A nanobody against an actinomycete ThiamineS protein

The starting design is a nanobody (VHH) that lies across a strand surface and the neighboring loops of a ThiamineS protein from Actinomycetes. All structures are modelled, and every binding outcome is a prediction from those models rather than a measurement.

Target: MAVTVYIPGALRNEAEGAKSLDVEVDANATLGAVLDTVASRHPRLGRRVRDERGQVRRYVNVFIGDDECRTLSGVDTKVPDGTEVRILPSVAGG

Starting design: QVQLQESGGGLVQPGGSLRLSCAASGRTFIILLGSWFRQAPGKEREFVAVAYRSRNYTFYADSVQGRFTVSRDDAKNTVYLQMNSLKPEDTAVYYCAILVKDSSGDWDYYWGQGTQVTVSS

Numbering is sequential along each chain, not by an antibody scheme. Binder Leu32 and Leu33 (CDR1), with Leu99 and Trp107 (CDR3), surround target Phe63, and Trp107 also reaches target Arg86 and Leu88. Binder Lys101 and Arg53 form salt bridges with target Asp66 and Asp67, respectively. CDR2 leans against the target's short helix at Arg70 and Thr71, while framework Phe37 covers target Val91 and Ala92. All mutations are in the binder, and each variant is compared with the parent sequence, the best design up to that point.

(1) In this binder, Leu33 to Tyr, Lys101 to His and Trp107 to Phe together boost predicted binding. Tyr33 keeps target Phe63 and extends to Val91, which binder Phe47 and Val50 now also touch. His101 replaces the salt bridge to target Asp66 with a hydrogen bond and packing, while Phe107 keeps the tryptophan's partners. Better nonpolar coverage may contribute, though the mutations are not separated here. This variant becomes the parent sequence.

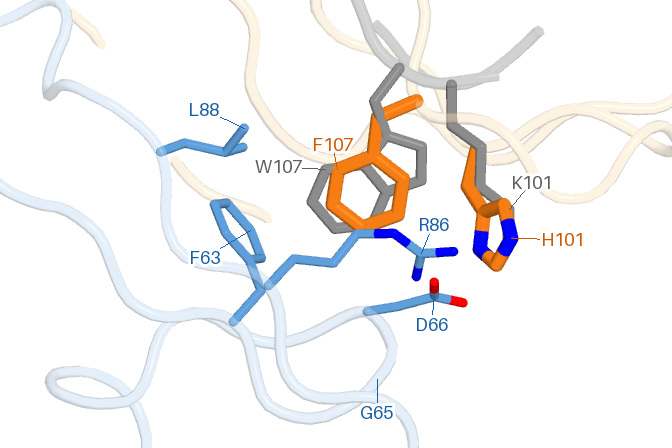
Trp107 to Phe and Lys101 to His near target Phe63, Asp66, Arg86 and Leu88, with old side chains gray, new ones orange and target residues blue. Dashes in these pictures mark polar contacts in a single prediction; the text counts only contacts that most of the models share.

(2) The predicted effect of Ile30 to Lys on binding is about neutral. Where this CDR1 isoleucine only grazes target Asp66, lysine packs against it and forms a salt bridge. The cost of desolvating both charges may cancel the benefit. The parent sequence is unchanged.

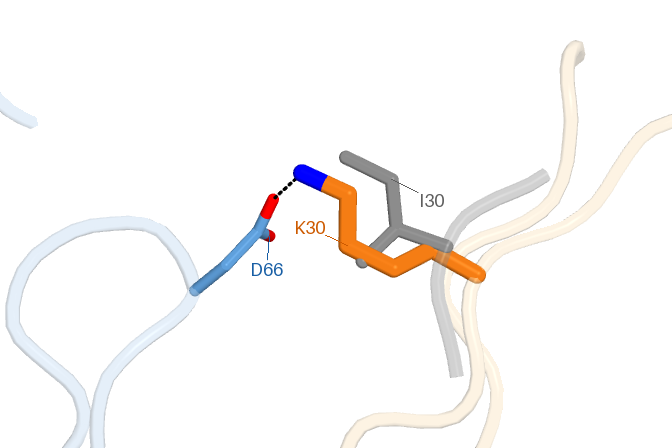
Ile30 to Lys beside target Asp66.

(3) In the variant with Ile30 to Lys, His101 to Lys and Phe107 to Trp, the modelled interaction is weakened. Both lysines pair with target Asp66 and Trp107 keeps the same partners, but the pose shifts, taking binder Phe47 and Val50 off target Val91. Since Lys30 alone is neutral, the reversions at 101 and 107 are the likelier cause. None is kept.

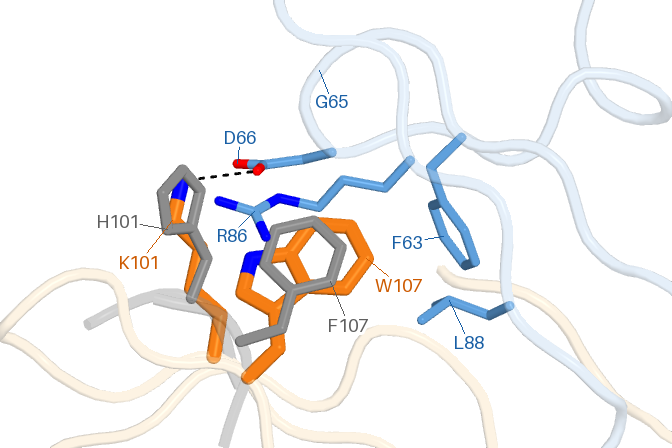
Phe107 to Trp and His101 to Lys near target Phe63, Asp66, Arg86 and Leu88.

(4) With Phe59 to Arg, Phe107 to Gly and Tyr109 to Phe, predicted binding is far worse than that of the parent sequence, which stays. No reliable pose emerges. The original rings touch target Ala92, the Phe63/Arg86/Leu88 patch and Val91, respectively. Glycine would leave that patch uncovered, a plausible but untested cause.

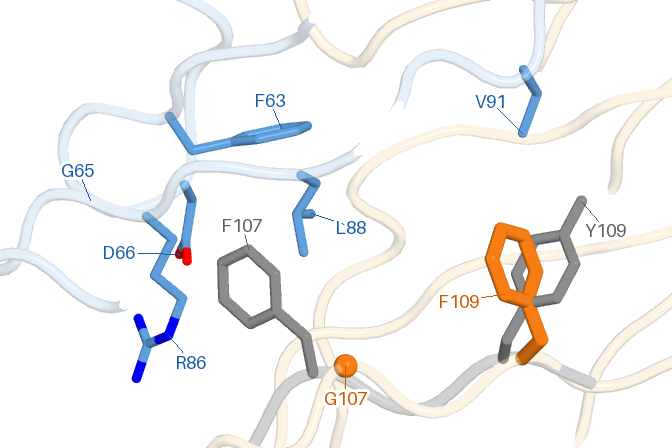
Phe107 to Gly and Tyr109 to Phe, overlaid on the parent pose near target Phe63, Arg86, Leu88 and Val91.

(5) Combining Ile30 to Lys, His101 to Lys, Ser103 to Asp and Phe107 to Trp likely disfavors complex formation. CDR3 position 103 has no lasting target contact with either side chain. As in variant 3, the pose moves and binder Phe47 and Val50 leave target Val91, so the added acid offers no evident rescue. The set is discarded.

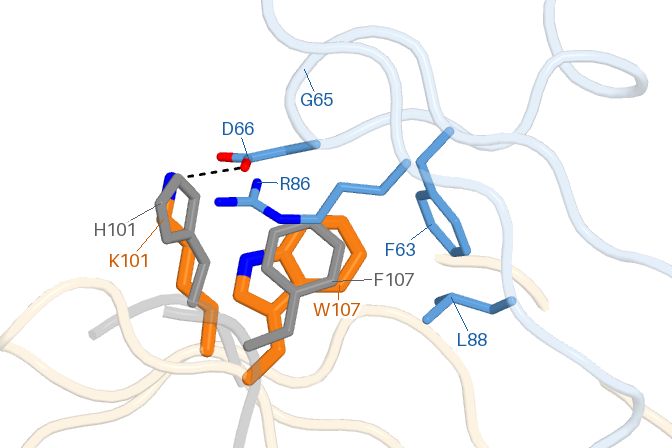
Phe107 to Trp and His101 to Lys beside target Phe63, Asp66, Arg86 and Leu88.

(6) Upon Ile30 to His, Leu32 to Lys, Arg53 to Ile and Tyr109 to Met, the complex is predicted to form far less readily. The model cannot place the binder with confidence. Lys32 would bring a charge against target Phe63, and Ile53 cannot keep the salt bridge to target Asp67; either could outweigh the changes at 30 and 109. The parent sequence stands.

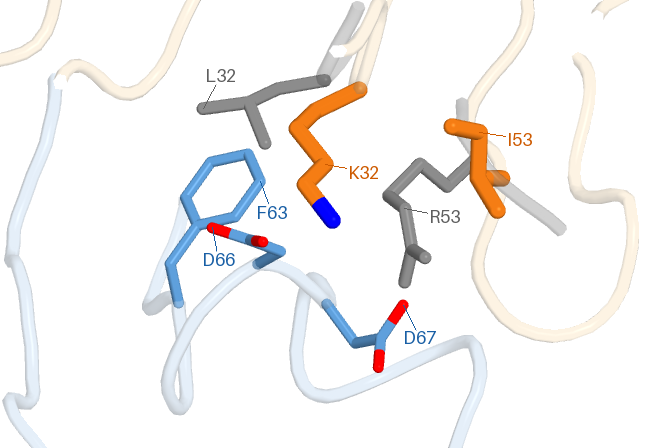
Leu32 to Lys and Arg53 to Ile, overlaid on the parent pose near target Phe63, Asp66 and Asp67.

(7) Together, Tyr52 to Arg, Tyr57 to Leu, Phe107 to Tyr and Tyr109 to Asn greatly reduce predicted binding. In the parent sequence, Tyr52 hydrogen-bonds to target Asn61 and packs against Phe63 and Glu68, while Tyr57 covers the target helix. Four aromatic positions change at once and the pose is uncertain, so no single cause can be assigned. None is retained.

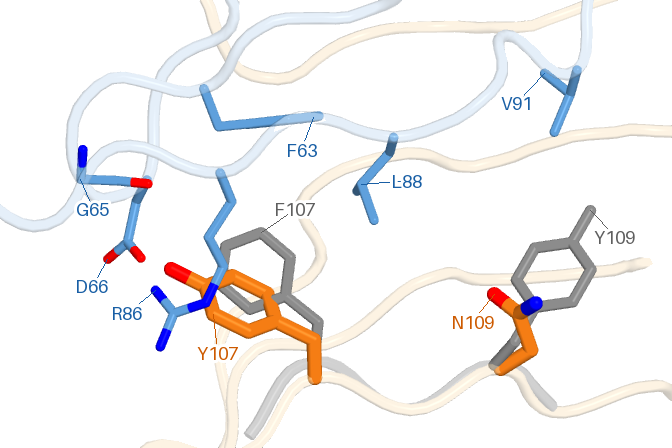
Phe107 to Tyr and Tyr109 to Asn, overlaid on the parent pose near target Phe63, Arg86, Leu88 and Val91.

(8) The effect of Thr28 to Ser on predicted binding is essentially neutral. Neither small hydroxyl side chain engages the target steadily from this CDR1 position, although some contacts elsewhere rearrange. The parent sequence remains.

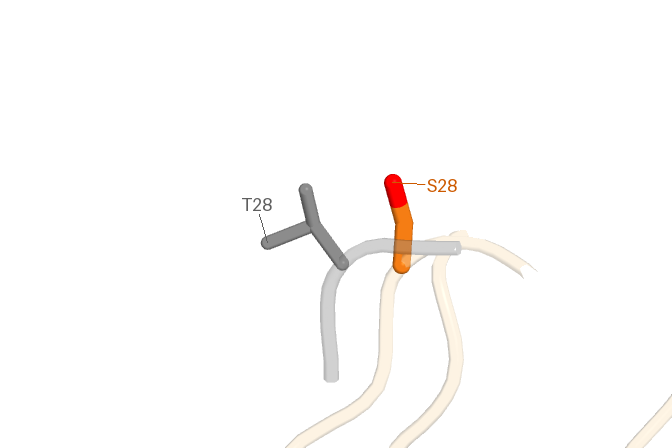
Thr28 to Ser, with no target residue close enough to draw.

(9) With Thr28 to Ser, Ile30 to Lys, Arg55 to Asn and Phe59 to Gln, the modelled interaction is strengthened. Lys30 pairs with target Asp66, and Asn55 hydrogen-bonds to the backbone of target Thr71, where arginine had no steady partner. Gln59 gives up packing on target Ala92, and binder Ser54 regains a hydrogen bond to target Asp67. Because the first two mutations are neutral alone, the CDR2 changes probably contribute. All four enter the parent sequence.

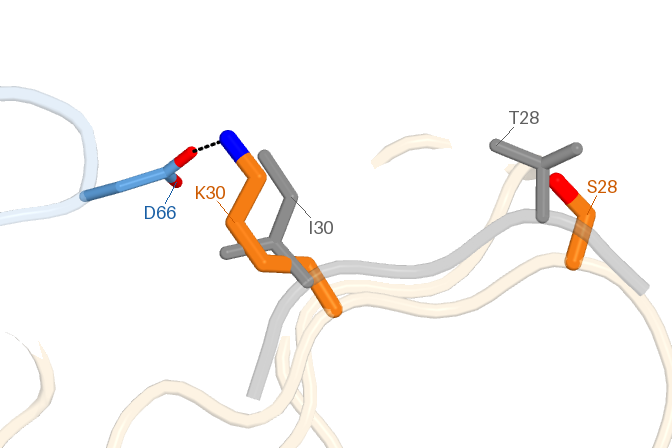
Ile30 to Lys and Thr28 to Ser, shown with target Asp66.

(10) For Phe107 to Ile, binding is expected to be far worse than that of the parent sequence. Isoleucine still touches target Arg86 and Leu88 but loses Phe63. Hydrophobicity alone thus seems insufficient, and a flat ring may be needed to span all three. Phe107 stays.

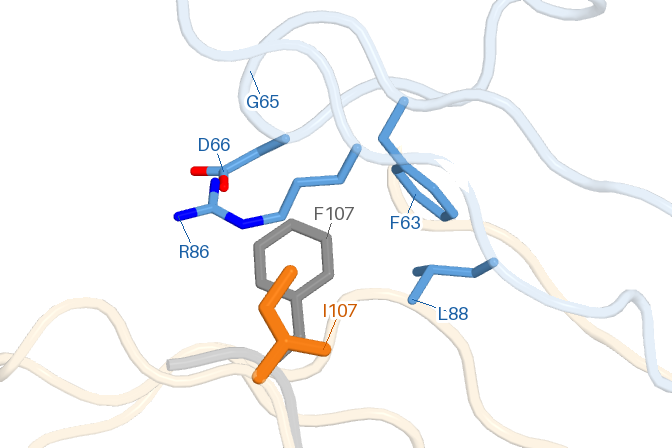
Phe107 to Ile near target Phe63, Arg86 and Leu88.

(11) Combining Leu32 to Asn, Tyr52 to Val, Leu99 to Ile and Tyr109 to Phe is predicted to disfavor complex formation strongly. No dependable pose is found. Both leucines normally pack against target Phe63, and Tyr52 against target Glu68 and Thr71, so polar or shorter replacements may leave these surfaces poorly covered. The set is dropped.

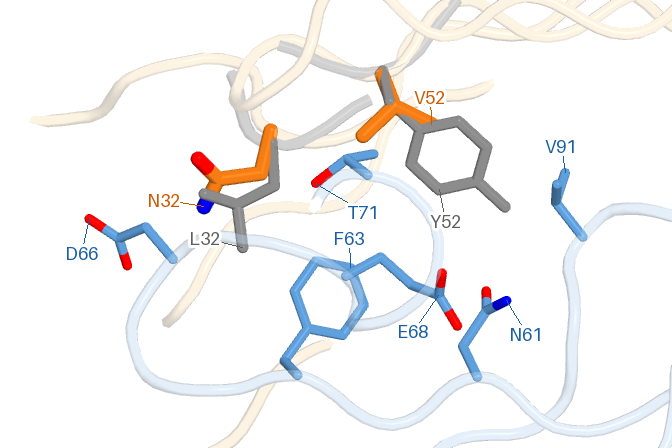
Tyr52 to Val and Leu32 to Asn, overlaid on the parent pose near target Phe63, Asp66, Glu68 and Thr71.

(12) Upon Val50 to Pro, Arg53 to Ser, Asn55 to Lys and Tyr109 to Trp, the modelled complex forms much less readily. Its geometry is unresolved. The parent side chains at 50, 53 and 55 engage target Val91, Asp67 and Thr71, respectively; serine cannot form the salt bridge, and proline may distort the base of CDR2. None is carried forward.

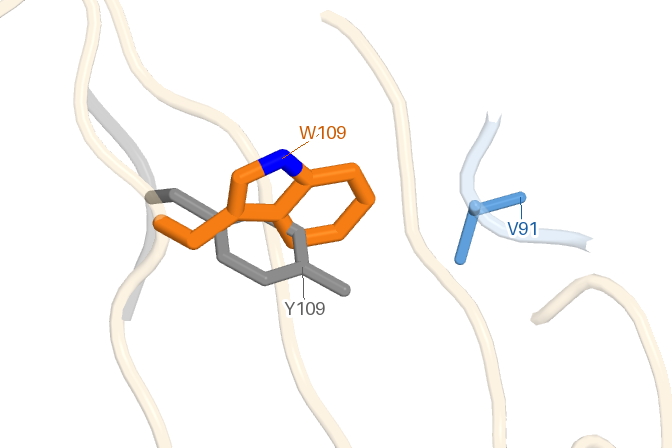
Tyr109 to Trp, overlaid on the parent pose near target Val91.

(13) In this binder, Tyr109 to Asn boosts predicted binding. The CDR3 tyrosine only brushes target Val91, and asparagine makes no steady contact, so the contacts do not explain the gain. It does suggest that the other mutations were responsible for the loss in variant 7. Asn109 joins the parent sequence.

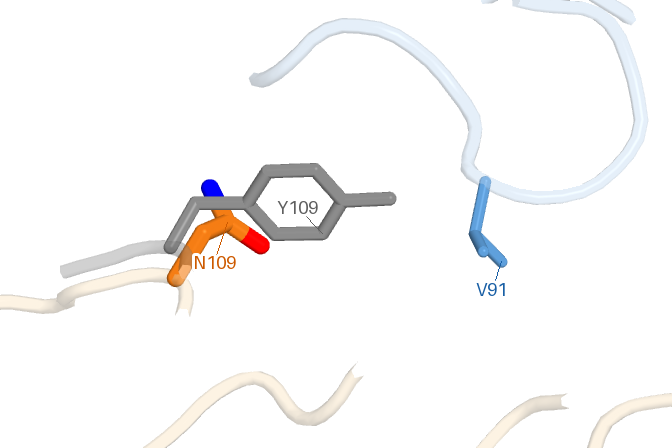
Tyr109 to Asn near target Val91.

(14) The predicted effect of Tyr52 to Ser, Arg53 to His, Ser54 to Gly and Asn55 to Arg on binding is strongly negative. No credible pose remains. These mutations replace the CDR2 side chains that hold target Asp67, Glu68 and Thr71, probably dismantling that edge of the interface. The parent sequence is kept.

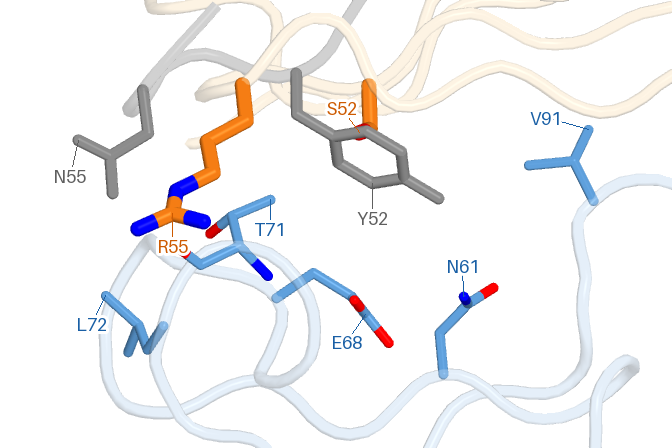
Tyr52 to Ser and Asn55 to Arg near target Asn61, Glu68, Thr71 and Leu72.

(15) In the Tyr33 to Leu variant, the predicted interaction is weakened. Leucine touches the same target residues, Phe63 and Val91, so contact partners do not account for the difference. The broader ring may fill the space between them better. Tyr33 is retained.

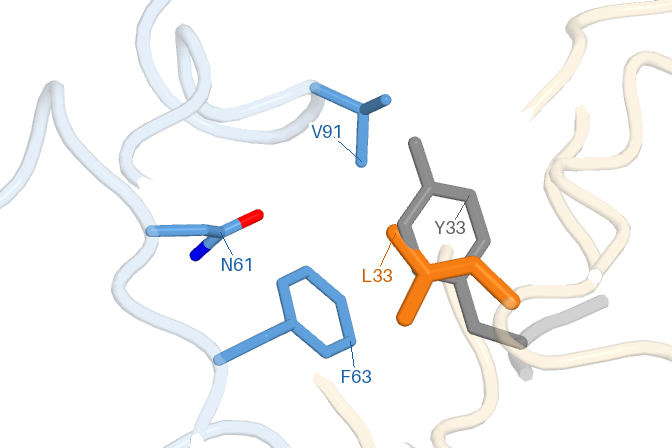
Tyr33 to Leu near target Asn61, Phe63 and Val91.

(16) With Tyr52 to Leu, Arg53 to Tyr and Tyr57 to Trp, expected binding falls far below that of the parent sequence. The binder has no well-defined placement. The set removes the charge facing target Asp67 and reshapes the packing along target Glu68, Arg70 and Thr71, and either could be responsible. It is not adopted.

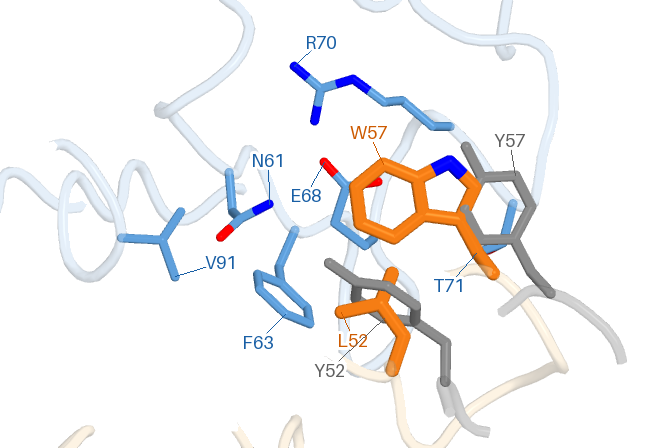
Tyr52 to Leu and Tyr57 to Trp, overlaid on the parent pose near target Asn61, Glu68, Arg70 and Thr71.

(17) Gln59 to Trp likely disfavors complex formation. Glutamine only skims target Ala92, and tryptophan adds just a glancing contact with target Arg58. The large ring apparently finds no pocket at this edge. Gln59 stays.

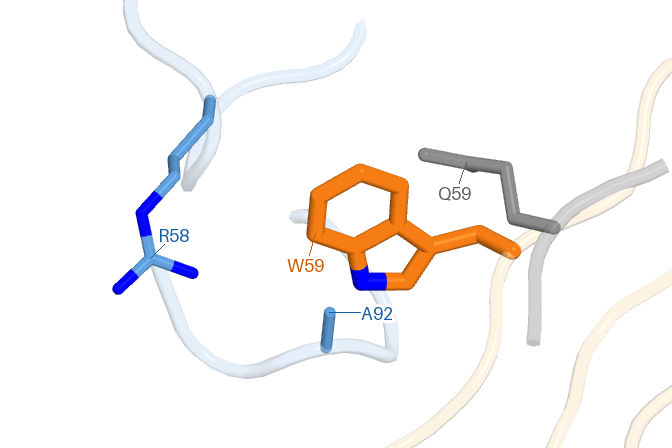
Gln59 to Trp near target Arg58 and Ala92.

(18) Upon Tyr33 to Val, Ser35 to His and Gly105 to Asn, the complex is predicted to form less readily. His35 packs against target Val91, which serine only grazes, and Asn105 adds side-chain hydrogen bonds to target Glu84 and Arg86. However, Val33 and binder Val50 both lose target Val91. Given variant 15, removal of Tyr33 is a plausible cause. None is kept.

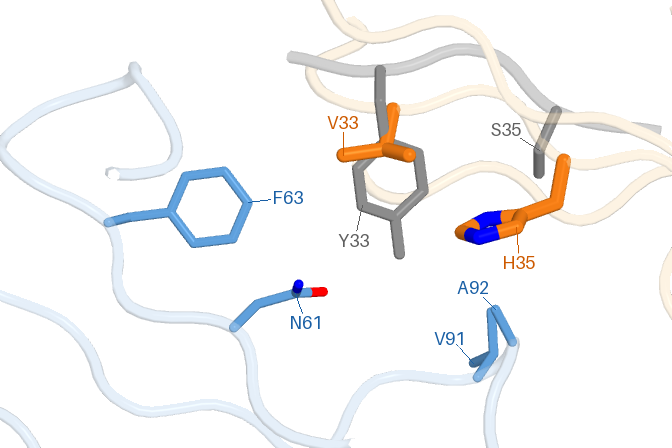
Tyr33 to Val and Ser35 to His near target Asn61, Phe63, Val91 and Ala92.

(19) In this binder, Asn55 to Pro reduces predicted binding. Proline cannot donate the hydrogen bond to the backbone of target Thr71, and neighboring Ser54 loses its bond to target Asp67, perhaps because the loop is constrained. Asn55 stays.

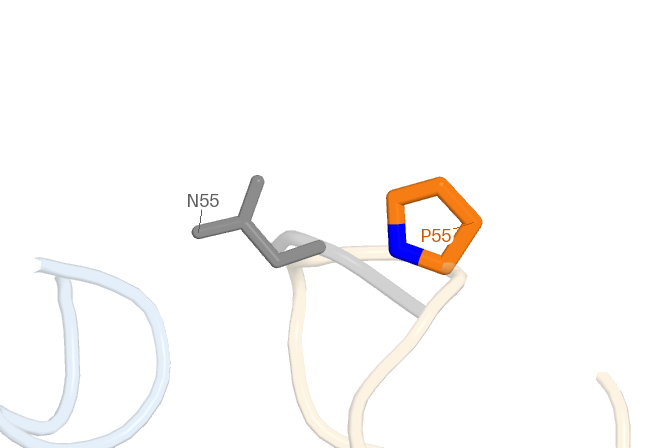
Asn55 to Pro, with the parent overlaid on the new pose and no target residue close enough to draw.

The best design is variant 13, which carries Thr28 to Ser, Ile30 to Lys, Leu33 to Tyr, Arg55 to Asn, Phe59 to Gln, Lys101 to His, Trp107 to Phe and Tyr109 to Asn. Its predicted binding is far better than that of the starting design, with moderate confidence in the modelled interface.

Final design: QVQLQESGGGLVQPGGSLRLSCAASGRSFKILYGSWFRQAPGKEREFVAVAYRSNNYTQYADSVQGRFTVSRDDAKNTVYLQMNSLKPEDTAVYYCAILVHDSSGDFDNYWGQGTQVTVSS

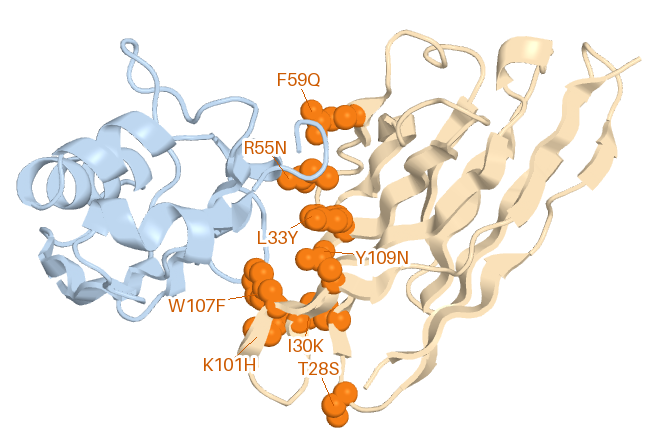
The final complex, with the target pale blue, the binder pale orange and side chains that differ from the start as orange spheres.

The predictions favor a binder that covers target Phe63, Leu88 and Val91 with nonpolar side chains. Single mutations support aromatic rings at binder positions 33 and 107, with Leu32, Phe37, Phe47, Val50 and Leu99 completing the modelled packing. Beside this core, the favored design meets target Asp66 and Asp67 with Lys30, Arg53, Ser54 and His101, although an extra salt bridge alone brings no predicted gain. Along the target helix, it uses Tyr52 and Tyr57 for packing and Asn55 as a hydrogen-bond donor; the evidence for positions 52, 53 and 57 comes only from combined mutations. At the periphery, the polar amides Gln59 and Asn109 are preferred to tryptophan and tyrosine, respectively. The predictions argue against aliphatic replacements at 33 or 107, proline at 55, restoring Lys101 and Trp107 together, and broadly rewriting positions 52 to 57.